Engineer: This site on acetylglutamate kinase from Bacteroidota mixes charged side chains, exposed hydrophobic ones and glycine-rich loops. How does an 83-residue minibinder satisfy all three?

The target is MKKLTIVKVGGKVIDEASALNAFLKSFSTLEGEKILIHGGGKIASDFGKKLGVEPKMIDGRRITDAETIDLVTMVYGGLVSKRIVSKLQALKVNAIGLTGADANVIPATKRPIGAIDYGFVGDVKPENINTEILKKLIDSGLIPVLAPLTHDGEGHMLNTNADTIAASVAAALAQQFEVKLIYCFEQPGVLSDFENKLVISEIKRAEVAGLKESGVINEGMLPKMDCALLALTHGAKSVRIGSFENLSALANDQSGTLISN

The starting binder is GKVIIDSLSDEELEKLGVKLAEWLYYSEDMDMPVEDIIAMIFAEDEEVKKLSPEAVEELKEAFYEAVEKYGPEDLIKAVNEYR

Predicted structure:
Amino acid sequence: MKKLTIVKVGGKVIDEASALNAFLKSFSTLEGEKILIHGGGKIASDFGKKLGVEPKMIDGRRITDAETIDLVTMVYGGLVSKRIVSKLQALKVNAIGLTGADANVIPATKRPIGAIDYGFVGDVKPENINTEILKKLIDSGLIPVLAPLTHDGEGHMLNTNADTIAASVAAALAQQFEVKLIYCFEQPGVLSDFENKLVISEIKRAEVAGLKESGVINEGMLPKMDCALLALTHGAKSVRIGSFENLSALANDQSGTLISN
Amino acid sequence: GKVIIDSLSDEELEKLGVKLAEWLYYSEDMDMPVEDIIAMIFAEDEEVKKLSPEAVEELKEAFYEAVEKYGPEDLIKAVNEYR
């Protein structure tokens, strides 16, 4: 199977031009087939203030109402996506910017109304990702850049967590590629000791329950850990988490936290 | 302002500060301002739920100011320095 590197980059990098430029330069040097997934950062909130789009909160949780999904579609799928694509083209990376609606690549279901109606928020299943179109794009020499947006098949765009999209895409493509998933964020990796910033080099699946009980894997880490385990369960070769400043070292197994079976 | 801070134990304040720092450390991908993270943590905390709305708002402001002053990585250290 061909090797495929899937890189997810966090919103802090998106928000700072010098950080984004340096990150994209590192991404451009990665050999072989690759996909970039990006978060949204704070840019949507900044534009929301300028456009008079009021944030909506219920019980401390943000709601994606009709105005908000339009705002984040413009920012994530337009501004951020095309900013990344244009910078990659300048680096001679033939990127194609996609939302999950483009070519129906990531269909999702609107999150069911439970105690809270989250609005236009999507839940993704790996089996519903259209891997054939992604493979065709990759085989054509294109580098997909995926924004954190999906669609319900009913004409509605959905806001969808970028970590979840990255894990689901990795899971879906693990049947056709030898997939490495890399989560890039501001920090050097998963901490065994938060106060002393001691980075764990490897977490095996069998260790996760114990690390949760001891508090080493804390509430803030749980979403990324769950995403990593989903990708591994579906056949991803490895998941690695670390600093966006060290992407080349992460890709070469020299930095960050490895999460493995 | 200081009345609400005095009505929570140092242990409870440290617990909230640690939780906030953990969320800020790992959750930068969410398009979620610091104020929203604080609101989420407070909405789920059993001791904060017992406080008046005015007391909760004072506590939110105090935590926001601490994050602005120290940043997420130094927040635990800042809590210890208030002892």

Analyst: Every structure and outcome here is computed, and none rests on binding measurements. Each variant is compared with the incumbent, the best design so far.

Engineer: What does E28Q+D36Y+A43H do to the binder?

Analyst: The predicted effect is negative. In helix 2, D36 gives up its salt bridge to target R62, and A43, against target D59, becomes bulkier. Either could hurt, but the variant has no reliable placement to show it.

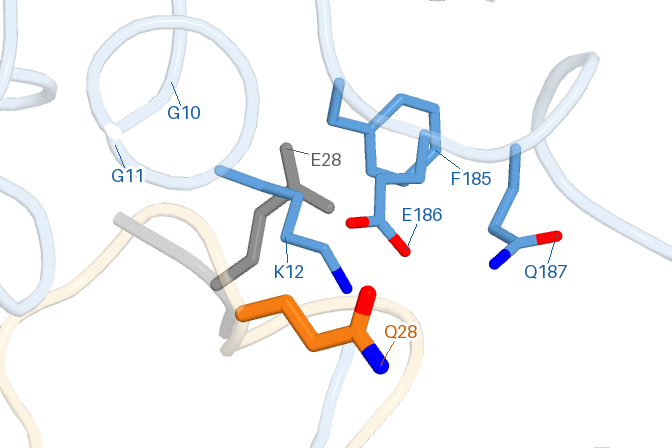
E28Q near target K12, F185 and E186, with the old side chain gray, the new one orange and target residues blue, as in every close-up. In every panel, a dashed line is a polar contact in that particular model; only those that persist from model to model count as bonds in the text.

Engineer: And A21I+E73F?

Analyst: It has a negative predicted effect. Binder A21 rests against target F194, and E73 pairs with target K197. Phenylalanine cannot keep that salt bridge, though uncertain docking leaves the cause open.

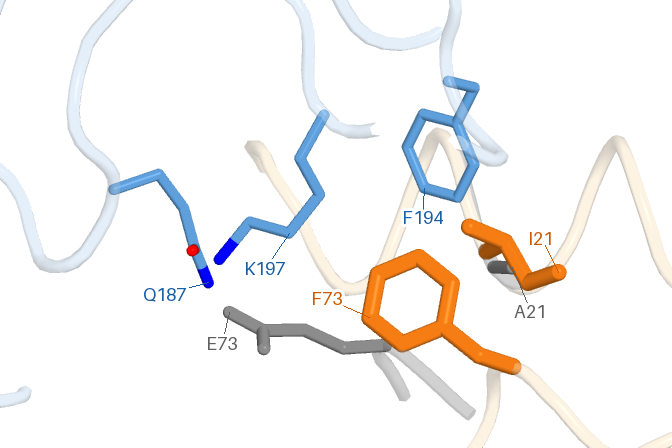
A21I and E73F with target Q187, F194 and K197.

Engineer: What about W23K+D31E?

Analyst: The predicted effect is negative. Binder W23 covers target E219 and G220, while loop residue D31 hydrogen-bonds to target Y76. Losing the ring or lengthening the acid might spoil the fit, but the new contacts are unresolved.

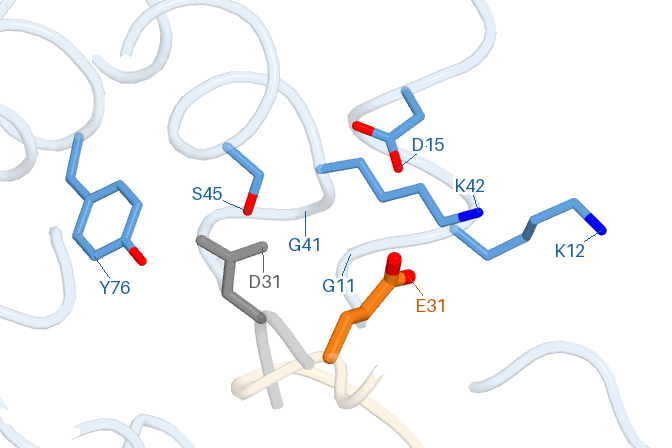
D31E near target G41, K42 and Y76.

Engineer: How does Y25G+D36Q+A43I fare?

Analyst: Its predicted effect is negative, with no dependable pose. Binder Y25 lies against target F185, Q187, L191 and F194. Glycine removes that packing and tends to destabilize helices, although the helix 2 mutations may contribute.

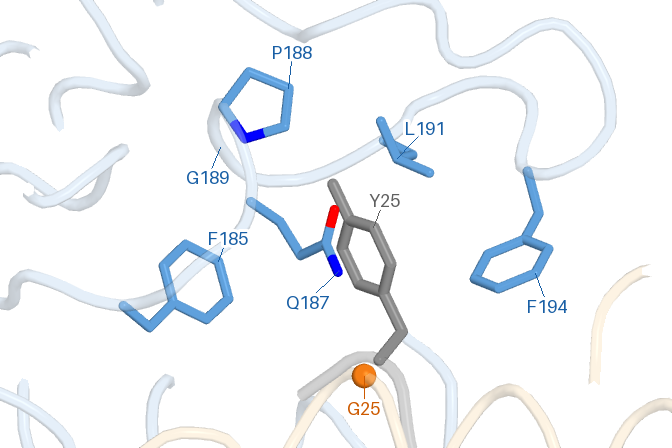
Y25G with target F185, Q187, L191 and F194.

Engineer: Take A21N+E28R.

Analyst: The predicted effect is positive, and this becomes the incumbent. Binder N21 keeps the contact with target F194. Replacing E28 sacrifices a hydrogen bond to the backbone of target E186 but removes repulsion from its side chain. That relief may help, though R28 now sits near another like charge, target K12.

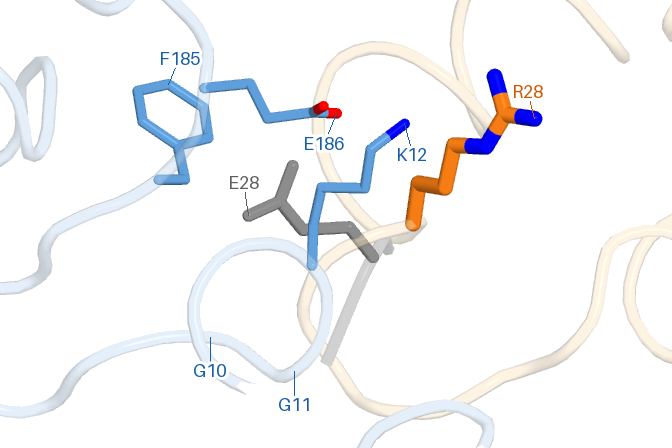
E28R with target K12, F185 and E186.

Engineer: From there, D29N+D31H+A39H?

Analyst: The predicted effect is strongly negative. Binder D29 bridges target K8 and K224, and D31 hydrogen-bonds to the backbone of target G40 and G41. Such partners suit small carboxylates, so losing them is a plausible cause, but no trustworthy complex emerges.

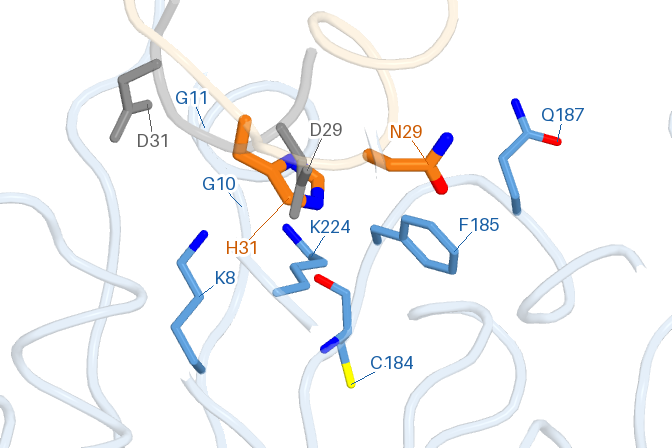
D29N and D31H, with target K8, G11, F185 and K224.

Engineer: What happens with Y26T+D29E+P33L?

Analyst: A large negative effect is predicted, and the binder's position becomes uncertain. Its Y26 nestles among target F185, V190, G220 and M221 and hydrogen-bonds to the L191 backbone. Threonine is probably too short for that. The loop also gains a longer acid and loses a proline, so blame cannot be assigned.

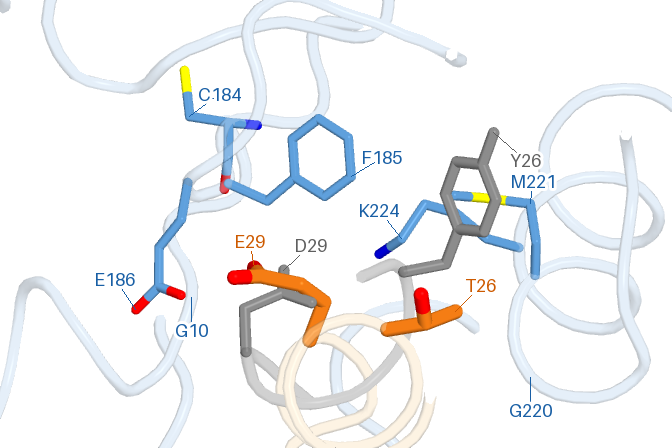
Y26T and D29E with target F185, G220, M221 and K224.

Engineer: And V18K+R28Q+A55L?

Analyst: This variant takes over, with a positive predicted effect. Neutral Q28 removes the repulsion with target K12 and brushes E186 and Q187. Binder K18 just reaches target E195, while L55 makes no lasting contact. Charge relief may contribute, and the earlier loss involving Q28 may reflect its companion mutations.

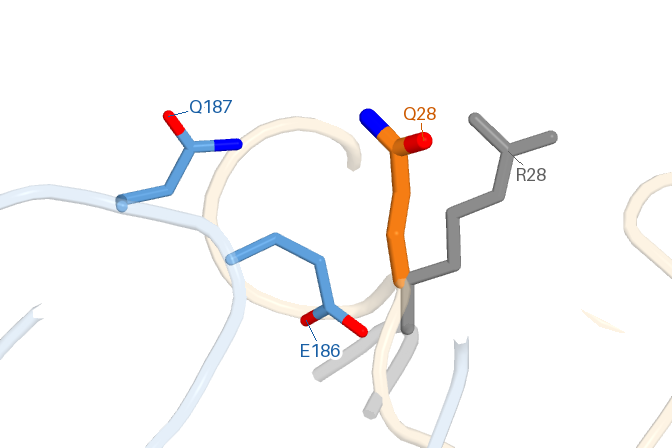
R28Q beside target E186 and Q187.

Engineer: What does N21P+E22D give?

Analyst: A strongly negative predicted effect, without a credible pose. Proline tends to break helices and could distort helix 1. Binder E22 leans on target F194, which the shorter aspartate may not reach.

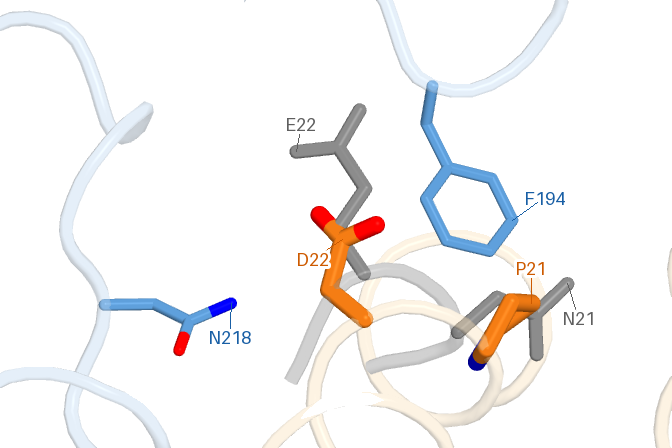
N21P and E22D near target F194 and N218.

Engineer: How about E22N+A43T?

Analyst: The predicted effect is negative. Binder N22 keeps its contact with target F194 and hydrogen-bonds to N218, while T43 bonds to the backbone of target D59. However, binder Y25 loses its hydrogen bonds to target Q187, and binder D45 approaches the like charge of target E219. Those costs may outweigh the gains.

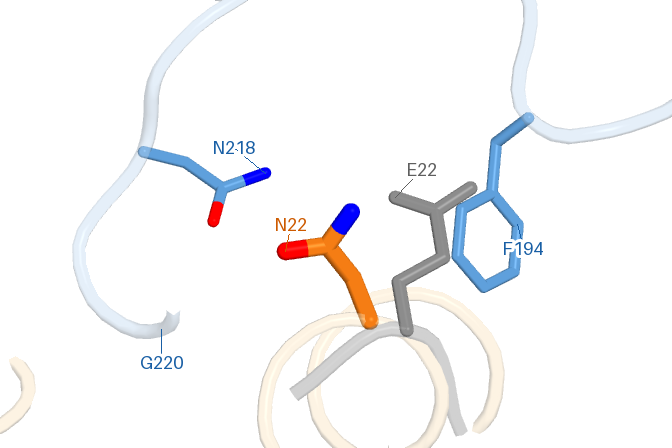
E22N with target F194, N218 and G220.

Engineer: And D36H+E44S?

Analyst: Here the predicted effect is large and negative. Binder D36 and E44 pair with target R62 and R61, respectively. Removing both acids plausibly loosens helix 2, though the variant cannot be placed with confidence.

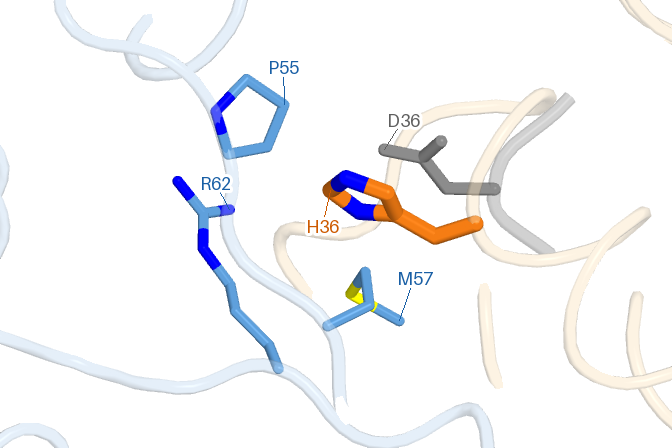
D36H near target P55, M57 and R62.

Engineer: What of E22D+M32L?

Analyst: The predicted effect is strongly negative, and the docking unclear. Binder M32 lies along target R62, where branched leucine may fit poorly. E22D has now appeared in two large losses, which casts suspicion on it without isolating it.

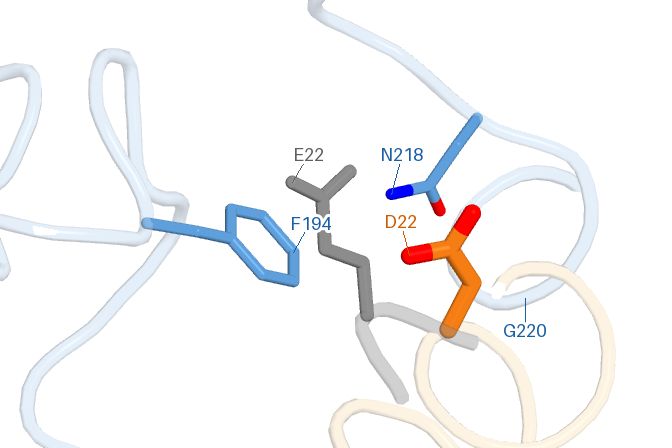
E22D with target F194, N218 and G220.

Engineer: Consider N21A+A39D.

Analyst: Its predicted effect is positive, making it the incumbent. Neither new residue holds a target contact, so direct interactions do not explain the gain, though the restored alanine may stabilize helix 1. Elsewhere, the backbone of binder D31 gains a hydrogen bond to target R62, while binder D36 loses its salt bridge there.

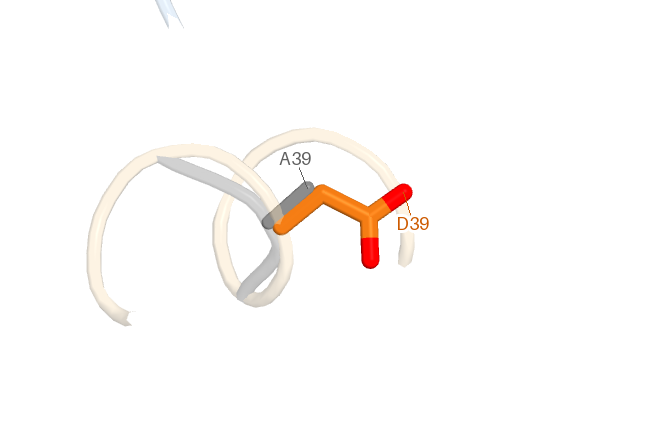
A39D, with no target residue close enough to draw.

Engineer: What does D29E+E73Q do?

Analyst: It carries a large negative predicted effect. The binder shifts, and E29 keeps none of the aspartate's contacts, including the bridges to target K8 and K224. Binder Q73 settles against target K197. The charge at position 29 is unchanged, so side-chain length probably matters, although Q73 may share responsibility.

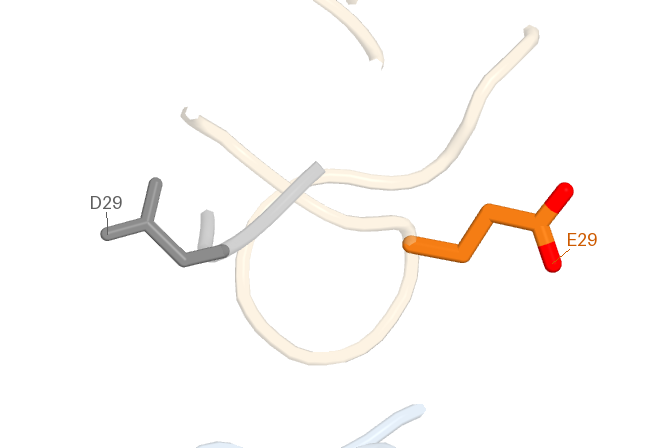
D29E, with no target residue near enough to show.

Engineer: And V34I+P72D?

Analyst: The predicted effect is positive, so both mutations stay. Like the residues they replace, they contribute little directly: binder I34 has no stable target contact, and D72 only grazes target Q187. Binder K18 and E22 gain contacts with target F194 and N218, respectively, so the benefit may be indirect.

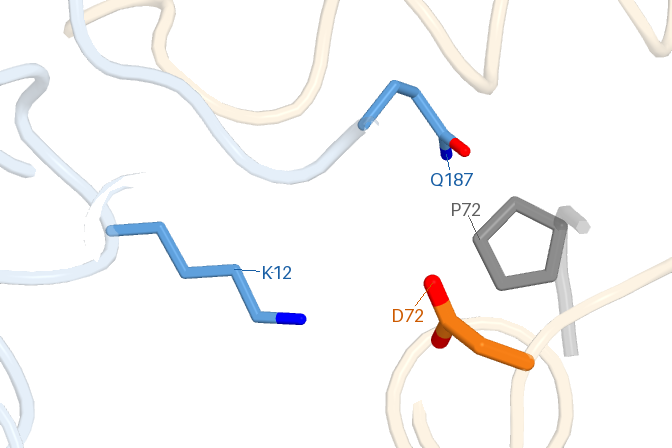
P72D near target K12 and Q187.

Engineer: Which design comes out best?

Analyst: That last variant, which carries V18K+E28Q+V34I+A39D+A55L+P72D relative to the start. Its predicted improvement over the start is large, and its interface is modelled with confidence.

Its sequence is GKVIIDSLSDEELEKLGKKLAEWLYYSQDMDMPIEDIIDMIFAEDEEVKKLSPELVEELKEAFYEAVEKYGDEDLIKAVNEYR

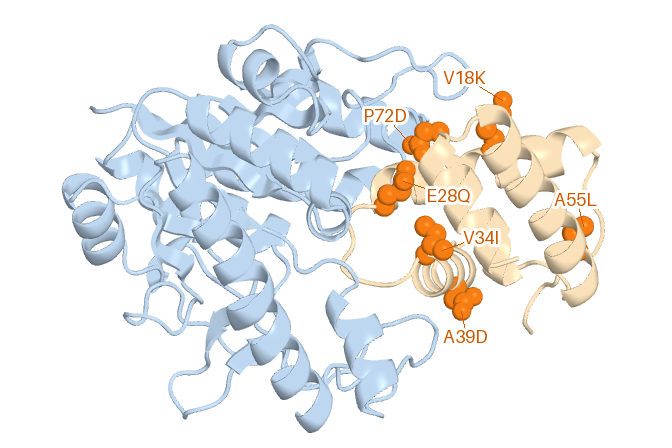
The final complex, with the target pale blue, the binder pale orange and side chains that differ from the start as orange spheres.

Engineer: So what does this target want from a binder?

Analyst: The predictions favor aromatic residues on helix 1: W23 over target E219 and G220, Y25 against F194, and Y26 beside F185 and M221. In the following loop they favor short acids, with D29 between target K8 and K224, and D31 at the backbone of G40 and G41.

Around that core, they favor neutral Q28 between target K12 and E186, K18 opposite target E195, E22 against target F194 and N218, and E44 facing target R61. They disfavor shrinking the aromatics, lengthening or neutralizing D29, shortening E22, putting proline in helix 1 and removing both D36 and E44. Every variant combines mutations, so these single-position preferences remain inferences.